A tryptophan on a target helix sits at the centre of this binding site, with a methionine one turn before it and an arginine one turn after. The target is the effector binding domain of a bacterial transcription activator from Rhodobacterales, and the binder is a 70-residue helical minibinder.

Target sequence: MTDIPALEGSMSLPRIQHFPEQPVLVRHADLSMAEIASIDSKGSAILQDVLSYLDANGIEERGAAFFRYDVVDMDGVMSMSFGAQVAEGTLGSDDIRAEILPAGRYVTLNHHGHPDELYDVTVMLMAWAEVRGLRWDVEETPAGDRFAARLEFYHNGPEDPPEQWTSEIRIRLRD

Starting binder sequence: MSVEEMYDELLELMDKLKEKIEEEGEFSEEDDEILFKILYAIAILYKNPKNPKIQEKAKEIIEELKKLLS

Predicted starting complex, target first:
Amino acid sequence: MTDIPALEGSMSLPRIQHFPEQPVLVRHADLSMAEIASIDSKGSAILQDVLSYLDANGIEERGAAFFRYDVVDMDGVMSMSFGAQVAEGTLGSDDIRAEILPAGRYVTLNHHGHPDELYDVTVMLMAWAEVRGLRWDVEETPAGDRFAARLEFYHNGPEDPPEQWTSEIRIRLRD
Amino acid sequence: MSVEEMYDELLELMDKLKEKIEEEGEFSEEDDEILFKILYAIAILYKNPKNPKIQEKAKEIIEELKKLLS
């Protein structure tokens, strides 16, 4: 008897939540999907540099650290941002910029387990939204799909084994 | 597990979902769990580019789900 393979980890049901504007500090980088997709990736190193900057400058994080997918082209260049939530009015530096995550309705989903599963979870979430008739806040461009806010938050500690990671997908819906 | 076996399981889940919705007359939280299993299986099938006929059938299931839940 055959069964559809289950996740090794677990995920919540998707839900729609409203979030207010959220001030952030981010560093932007253009990377390939391969440079983002692993625990020891270049993307992970950039995020750690941002968090070290915040710590070194006494800037308190007001939420979880994140990857933001700004322009998505899975076969080419991903326009990415890496950062953390901060207090309103927090100033950045040369390459670590102050920005605002837009207010609005978001689809959210929590995942517990190895982050390698997040690709499949995200594909499922995209299909779920399509089936439900939901529209992402996204625009097709020559460089790829430009999202207003498509985020992966990491709620786990830096020493947690990958199989115990707690991650949150948060993607803005069109108004 | 083979791609064809996974597709057969997917069809069984589709039948189960249809039956539950017909019995209940509306979509429930238990139906969401079945829906997520269907959509997760579709995600796995899309990762297998060697069988475009199965991928096309999976797309047909997404369209069927849209009609079912409309």
């Amino acid at each position: 008897m055959t069964d559809i393979p289950a996740l090794e980890g677990s995920m919540s049901l998707p839900r729609i939540q409203h979030f207010p504007e959220q001030p952030v500090l981010v560093r932007h980088a253009d990377l390939s999907m391969a440079e983002i997709a692993s625990i020891d990736s270049k993307g992970s190193a950039i995020l750690q540099d941002v968090l070290s900057y915040l710590d070194a400058n006494g800037i308190e994080e007001r939420g979880a650290a994140f990857f933001r997918y700004d322009v998505v082209d899975m076969d080419g260049v991903m326009s990415m941002s890496f950062g953390a939530q901060v207090a309103e009015g927090t100033l950045g530096s040369d390459d670590i910029r102050a920005e605002i995550l837009p207010a609005g309705r978001y689809v959210t989903l929590n995942h517990h387990g190895h982050p390698d599963e997040l690709y499949d979870v995200t594909v499922m979430l995209m299909a779920w939204a399509e089936v439900r008739g939901l529209r992402w806040d996204v625009e097709e461009t020559p460089a790829g799909d430009r999202f207003a806010a498509r985020l992966e938050f990491y709620h786990n500690g830096p020493e947690d084994p990958p199989e115990q990671w707690t991650s949150e997908i948060r993607i803005r819906l069109r108004d | 597990m083979s791609v064809e076996e996974m597709y057969d399981e997917l069809l069984e889940l589709m039948d189960k979902l249809k039956e539950k919705i017909e019995e209940e007359g509306e979509f429930s939280e238990e139906d969401d769990e079945i829906l997520f299993k269907i959509l997760y299986a579709i995600a796995i099938l899309y990762k297998n580019p060697k069988n475009p006929k199965i991928q096309e059938k999976a797309k047909e299931i997404i369209e069927e789900l849209k009609k079912l839940l409309s």

Every structure here comes from a model, and the effects on binding are predicted by evaluating those modelled interfaces, not measured.

At the start, the binder's second helix lies against the target helix bearing Met124, Trp128 and Arg132. It also reaches the loop near the target's N-terminus, from Ile4 to Pro14. Mutations always refer to the binder.

## Variant 1: F27H

Phe27, in a binder loop, rests against the target's Arg132, and F27H replaces it with histidine. The variant is a poorer predicted binder than the starting design. The model cannot place it reliably, so its contacts are unknown. Histidine offers a smaller, more polar face to the arginine, which may be a disadvantage in this particular design.

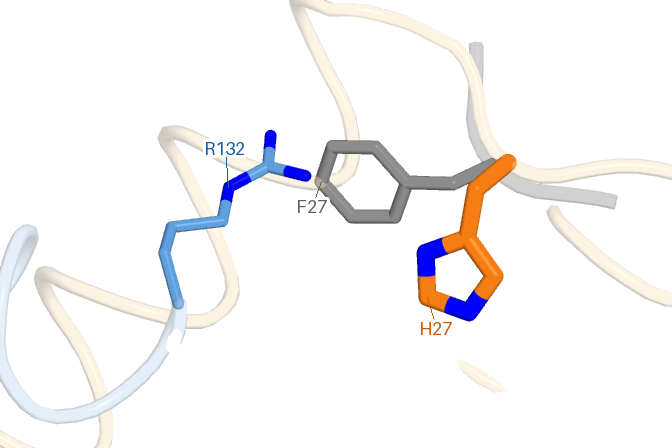
F27H beside the target's Arg132, with the variant laid onto the earlier design's pose, the old side chain in gray, the new one in orange and the target in blue. Dashes in these pictures mark polar contacts in a single prediction; only those that persist from model to model count as bonds in the text.

## Variant 2: E33T

Glu33, on the binder's second helix, has no consistent contact with the target. With threonine in its place, the modelled interaction gets weaker and no dependable pose emerges. Lost contacts do not explain this. Threonine branches close to the backbone and suits helices less well than glutamate, which could unsettle the binding helix.

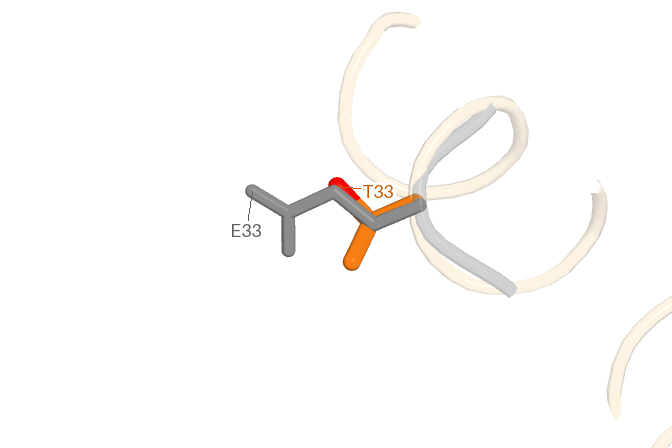
E33T, with no target residue near enough to be drawn.

## Variant 3: F27H and E33T

This variant combines the two mutations, replacing both the Phe27 that lies against the target's Arg132 and the non-contacting Glu33. Predicted binding is weaker than for the starting design. The binder's placement is again uncertain, and there is no sign that either mutation compensates for the other.

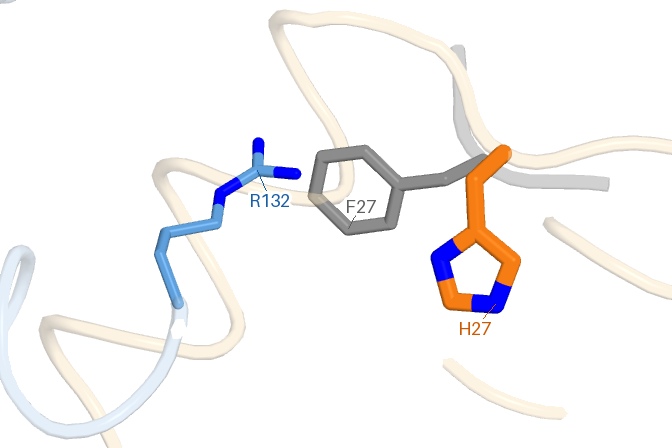
F27H and the target's Arg132, with the variant laid onto the earlier design's pose.

## Variant 4: P52K

P52K puts lysine at the start of the binder's third helix, where Pro52 makes no regular target contact. The modelled interaction is essentially unchanged, and the starting design is kept. Lys52 also stays clear of the target, which probably explains the indifference. Elsewhere, the binder's Phe36 loses touch with the target's Met124 at no evident cost.

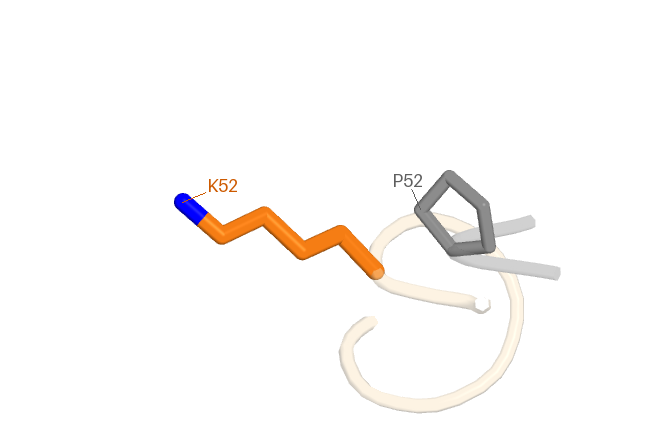
P52K, with no target residue within drawing range.

## Variant 5: E33T and L39A

Here E33T is paired with L39A. Binder Glu33 has no steady partner, whereas Leu39 sits against the target's Met124, Ala127 and Trp128. The result is a poorer predicted binder, with no trustworthy pose. Alanine removes much of a hydrophobic side chain from the middle of the interface, but E33T is unfavorable by itself, so the loss cannot be assigned to L39A.

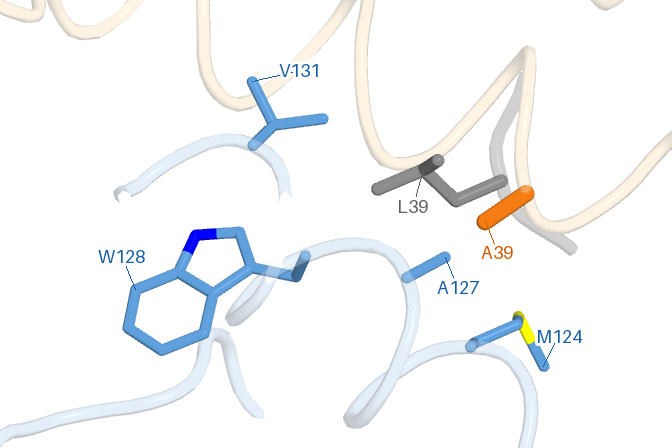
L39A with the target's Met124, Ala127, Trp128 and Val131.

## Variant 6: L10N

Leu10, on the binder's first helix, only grazes the target's Ile4. Changing it to asparagine weakens the modelled interaction and leaves the binding geometry unresolved. So marginal a contact hardly accounts for that. The leucine may instead help hold the binder's helices together, a job for which a polar amide is ill suited.

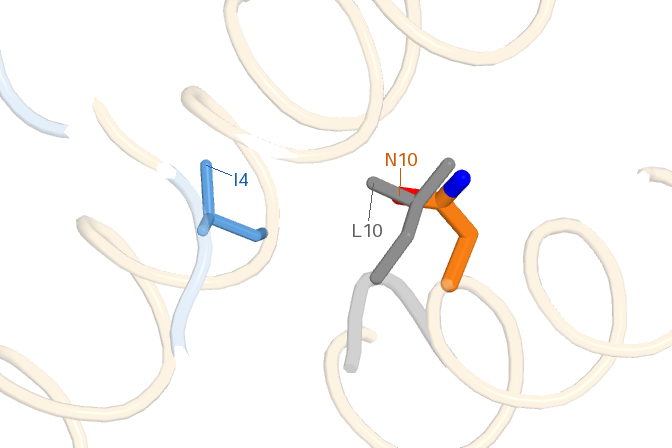
L10N near the target's Ile4, with the variant laid onto the earlier design's pose.

## Variant 7: L35S and Y40W

Both mutations fall on the binder's second helix, where Leu35 brushes the target's Trp128 and Tyr40 lies against its Ala6 and Leu7. This variant is a much poorer predicted binder, and the model finds no convincing arrangement for it. Serine strips away hydrophobic surface beside Trp128, while the larger tryptophan at position 40 may crowd the target loop. Either or both could be responsible.

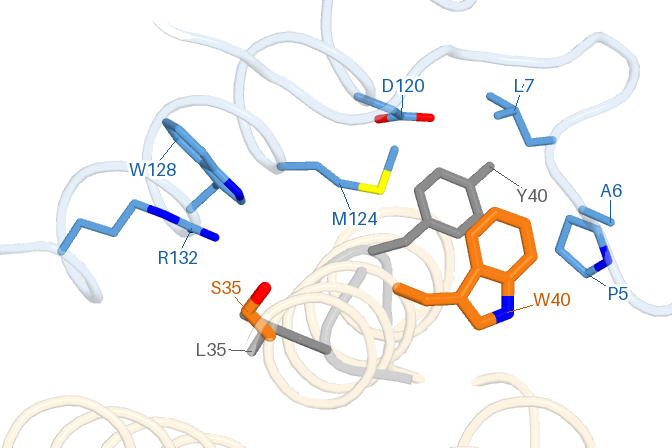
Y40W and L35S with the target's Pro5, Ala6, Leu7, Asp120, Met124, Trp128 and Arg132.

## Variant 8: I44N

I44N introduces asparagine on the second helix, at an isoleucine with no persistent target contact in the starting design. The modelled interaction gets weaker. No reliable pose is available, and the earlier contacts offer no explanation. Asparagine is polar and a poor helix former, so it may disturb the binder's own structure.

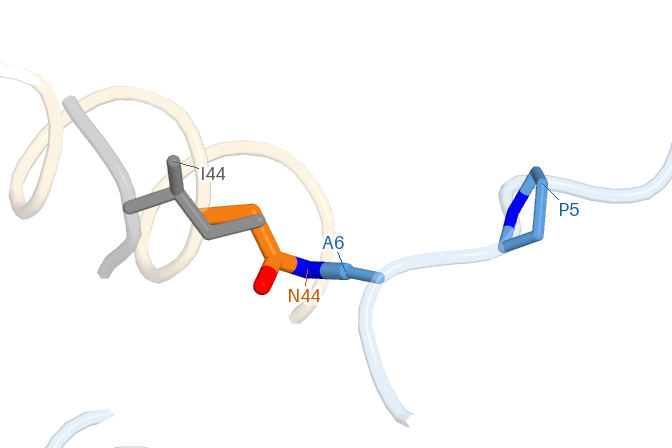
I44N with the target's Pro5 and Ala6.

## Variant 9: A43V

The binder's Ala43 touches Val123 on the target helix, and A43V enlarges it to valine. This gives a better predicted binder. Val43 keeps the Val123 contact and also reaches the target's Met124, suggesting that its extra methyl groups fill hydrophobic space that alanine leaves open. A43V is carried forward, and this variant becomes the best design so far.

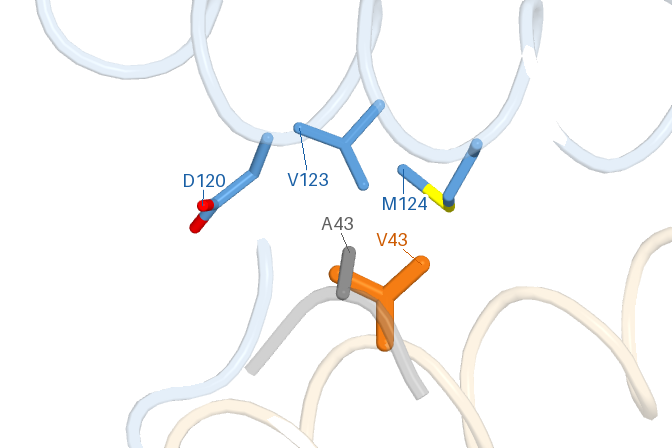
A43V with the target's Asp120, Val123 and Met124.

## Variant 10: L39A

L39A is now made alone on the Val43 design, in which Leu39 presses against the target's Ala127 and Trp128. Compared with the best design so far, the modelled interaction gets weaker.

Ala39 only skims the target's Met124 and Ala127 and no longer reaches Trp128. The binder shifts, and its third helix loses contacts from Leu65 to the target's Val131 and from Lys66 to Glu130. The shift also separates binder Glu63 from the like-charged Glu130, but that is evidently not enough to compensate. Leucine's bulk appears to help seat the binder on the target helix.

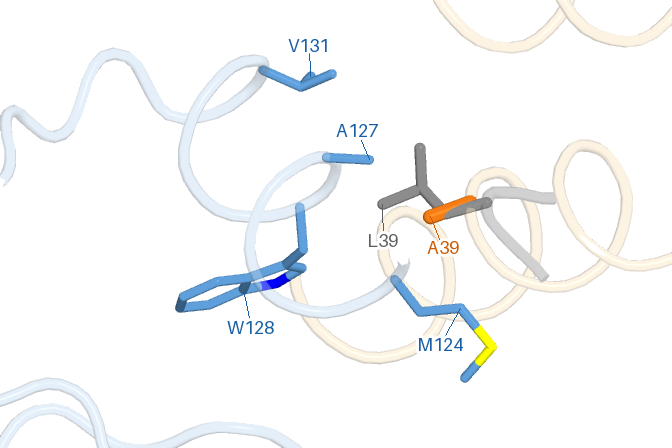
L39A alongside the target's Met124, Ala127, Trp128 and Val131.

## Variant 11: L39A and Y40F

This variant adds Y40F to L39A. In the best design so far, binder Leu39 contacts the target's Ala127 and Trp128, while Tyr40 rests on Ala6 and Leu7 and hydrogen-bonds to the backbone of Pro5 and Leu7. The pair makes a poorer predicted binder, whose position on the target is uncertain. Phenylalanine lacks the hydroxyl for such hydrogen bonds, but L39A is already unfavorable alone, so the hydroxyl's value remains open.

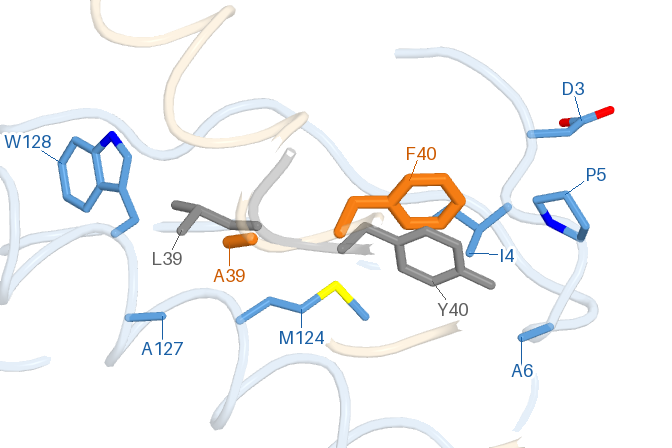
Y40F and L39A with the target's Asp3, Ile4, Pro5, Ala6, Met124, Ala127 and Trp128.

## Variant 12: I44Y

In the Val43 design, binder Ile44 touches the target's Ile4. When it becomes tyrosine, predicted binding weakens. Tyr44 meets the target's Ala6 instead, the binder's Tyr40 picks up Ile4, and its Lys66 loses the target's Val131. The ring seems to rearrange the packing along the loop without benefit. Taken with I44N, this suggests that a compact aliphatic side chain suits the position.

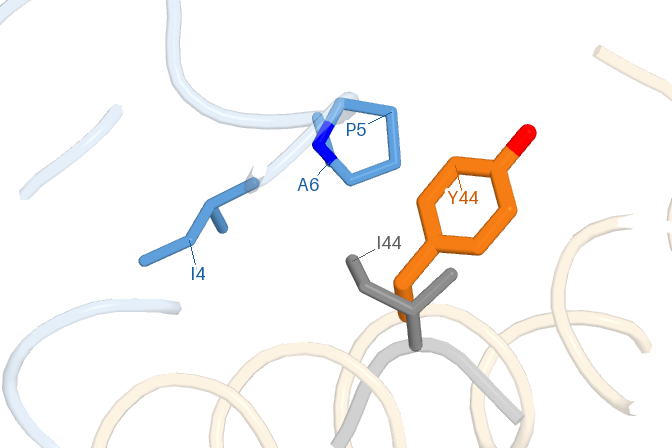
I44Y with the target's Ile4, Pro5 and Ala6.

## Variant 13: F36M

Binder Phe36 sits in a hydrophobic pocket formed by the target's Met11, Leu13, Pro14, Leu109, Met124 and Trp128. With methionine there, the modelled interaction gets stronger. Met36 retains Met11, Pro14, Met124 and Trp128 but gives up Leu13 and Leu109, so additional contacts are not the explanation. A flexible chain may simply fit the pocket more comfortably than a rigid ring. F36M joins A43V in the best design so far.

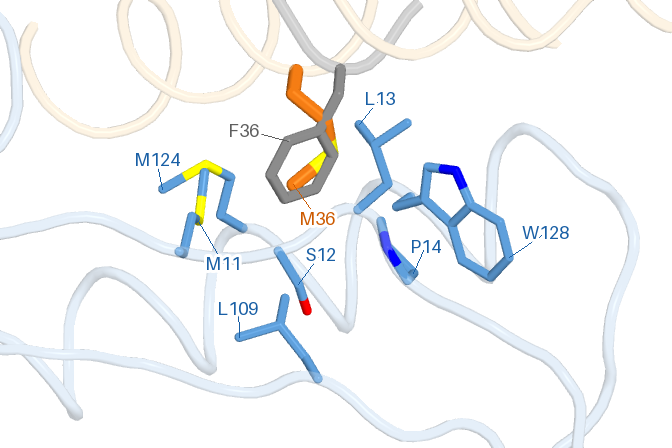
F36M among the target's Met11, Ser12, Leu13, Pro14, Leu109, Met124 and Trp128.

## Variant 14: F27H and K57E

F27H is made on the Met36 and Val43 design together with K57E. Binder Phe27 still lies against the target's Arg132, and Lys57, on the third helix, has no lasting target contact. The variant is a better predicted binder, and both mutations are carried forward.

His27 stays against Arg132 and now hydrogen-bonds to it, while Glu57 remains off the interface. The pose shifts, so that binder Leu65 leaves the target's Val131 and Lys66 loses its packing and salt bridge with Glu130. The new hydrogen bond may help, but F27H is unfavorable in the starting design and K57E is never tested alone. The gain belongs to the pair in this setting.

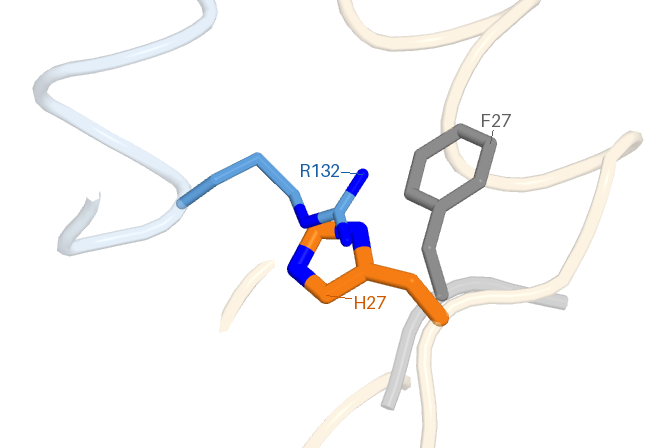
F27H with the target's Arg132, the old binder laid onto the new pose.

## Variant 15: L35F

In the best design so far, binder Leu35 nestles against the target's Trp128 and Val131. L35F swaps it for phenylalanine, and the modelled interaction gets much weaker. The model no longer settles on a credible pose, perhaps because the ring is too bulky for the space beside Trp128. The earlier variant containing L35S also fares very poorly, consistent with a need for leucine's size and shape, although it carries Y40W as well.

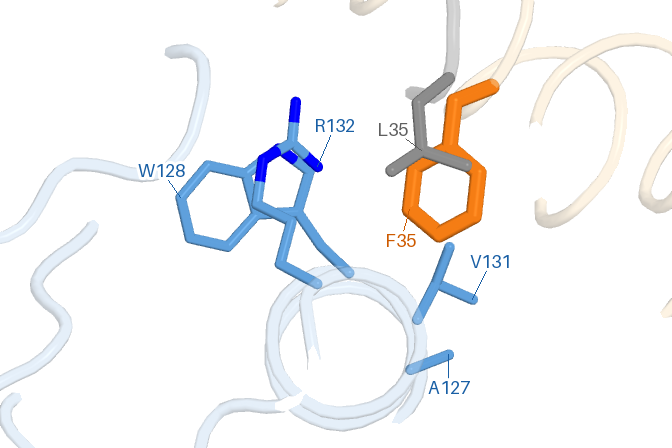
L35F with the target's Ala127, Trp128, Val131 and Arg132.

## What this target wants

The best design overall is variant 14, carrying F27H, F36M, A43V and K57E. It is a far better predicted binder than the starting design, and its interface is modelled with confidence.

Final binder sequence: MSVEEMYDELLELMDKLKEKIEEEGEHSEEDDEILMKILYAIVILYKNPKNPKIQEEAKEIIEELKKLLS

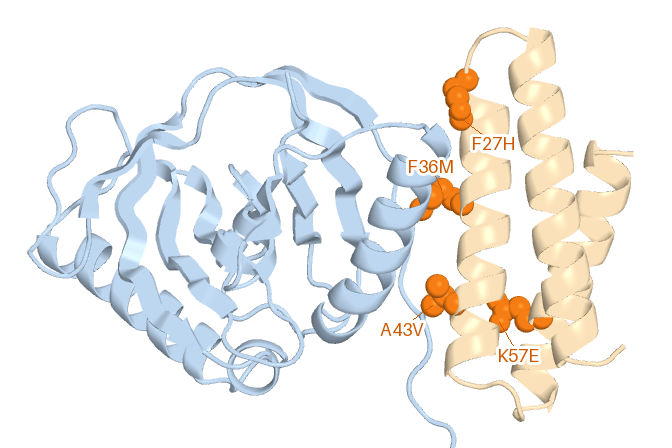
The final complex, with the target in pale blue, the binder in pale orange and the side chains that differ from the start as orange spheres.

The predictions favor a binder helix that covers the target's Met124 and Trp128 with medium-sized hydrophobic side chains. On the binder, that means Leu35 against Trp128 and Val131, a flexible Met36 between the target's loop and helix, Leu39 across Met124, Ala127 and Trp128, and a modestly branched Val43 beside Met124. Binder Tyr40 adds aromatic packing with the target's Leu7 and Met124, though it is never changed on its own.

Polar contacts flank this patch. At one end, binder Asp32 forms a salt bridge with the target's Arg132 and a hydrogen bond to Trp128. His27 also hydrogen-bonds to Arg132, but is favored only in the company of the other retained mutations. At the other end, binder Lys47 pairs with the target's Asp120. Neither salt bridge is tested by mutation.

The predictions argue against trimming binder position 39 to alanine, putting phenylalanine at 35, or using tyrosine at 44. They also disfavor asparagine at 10 or 44 and threonine at 33, even where the original residue has little or no contact with the target. Across these variants, a side chain's fit appears to matter more than how many target residues it reaches.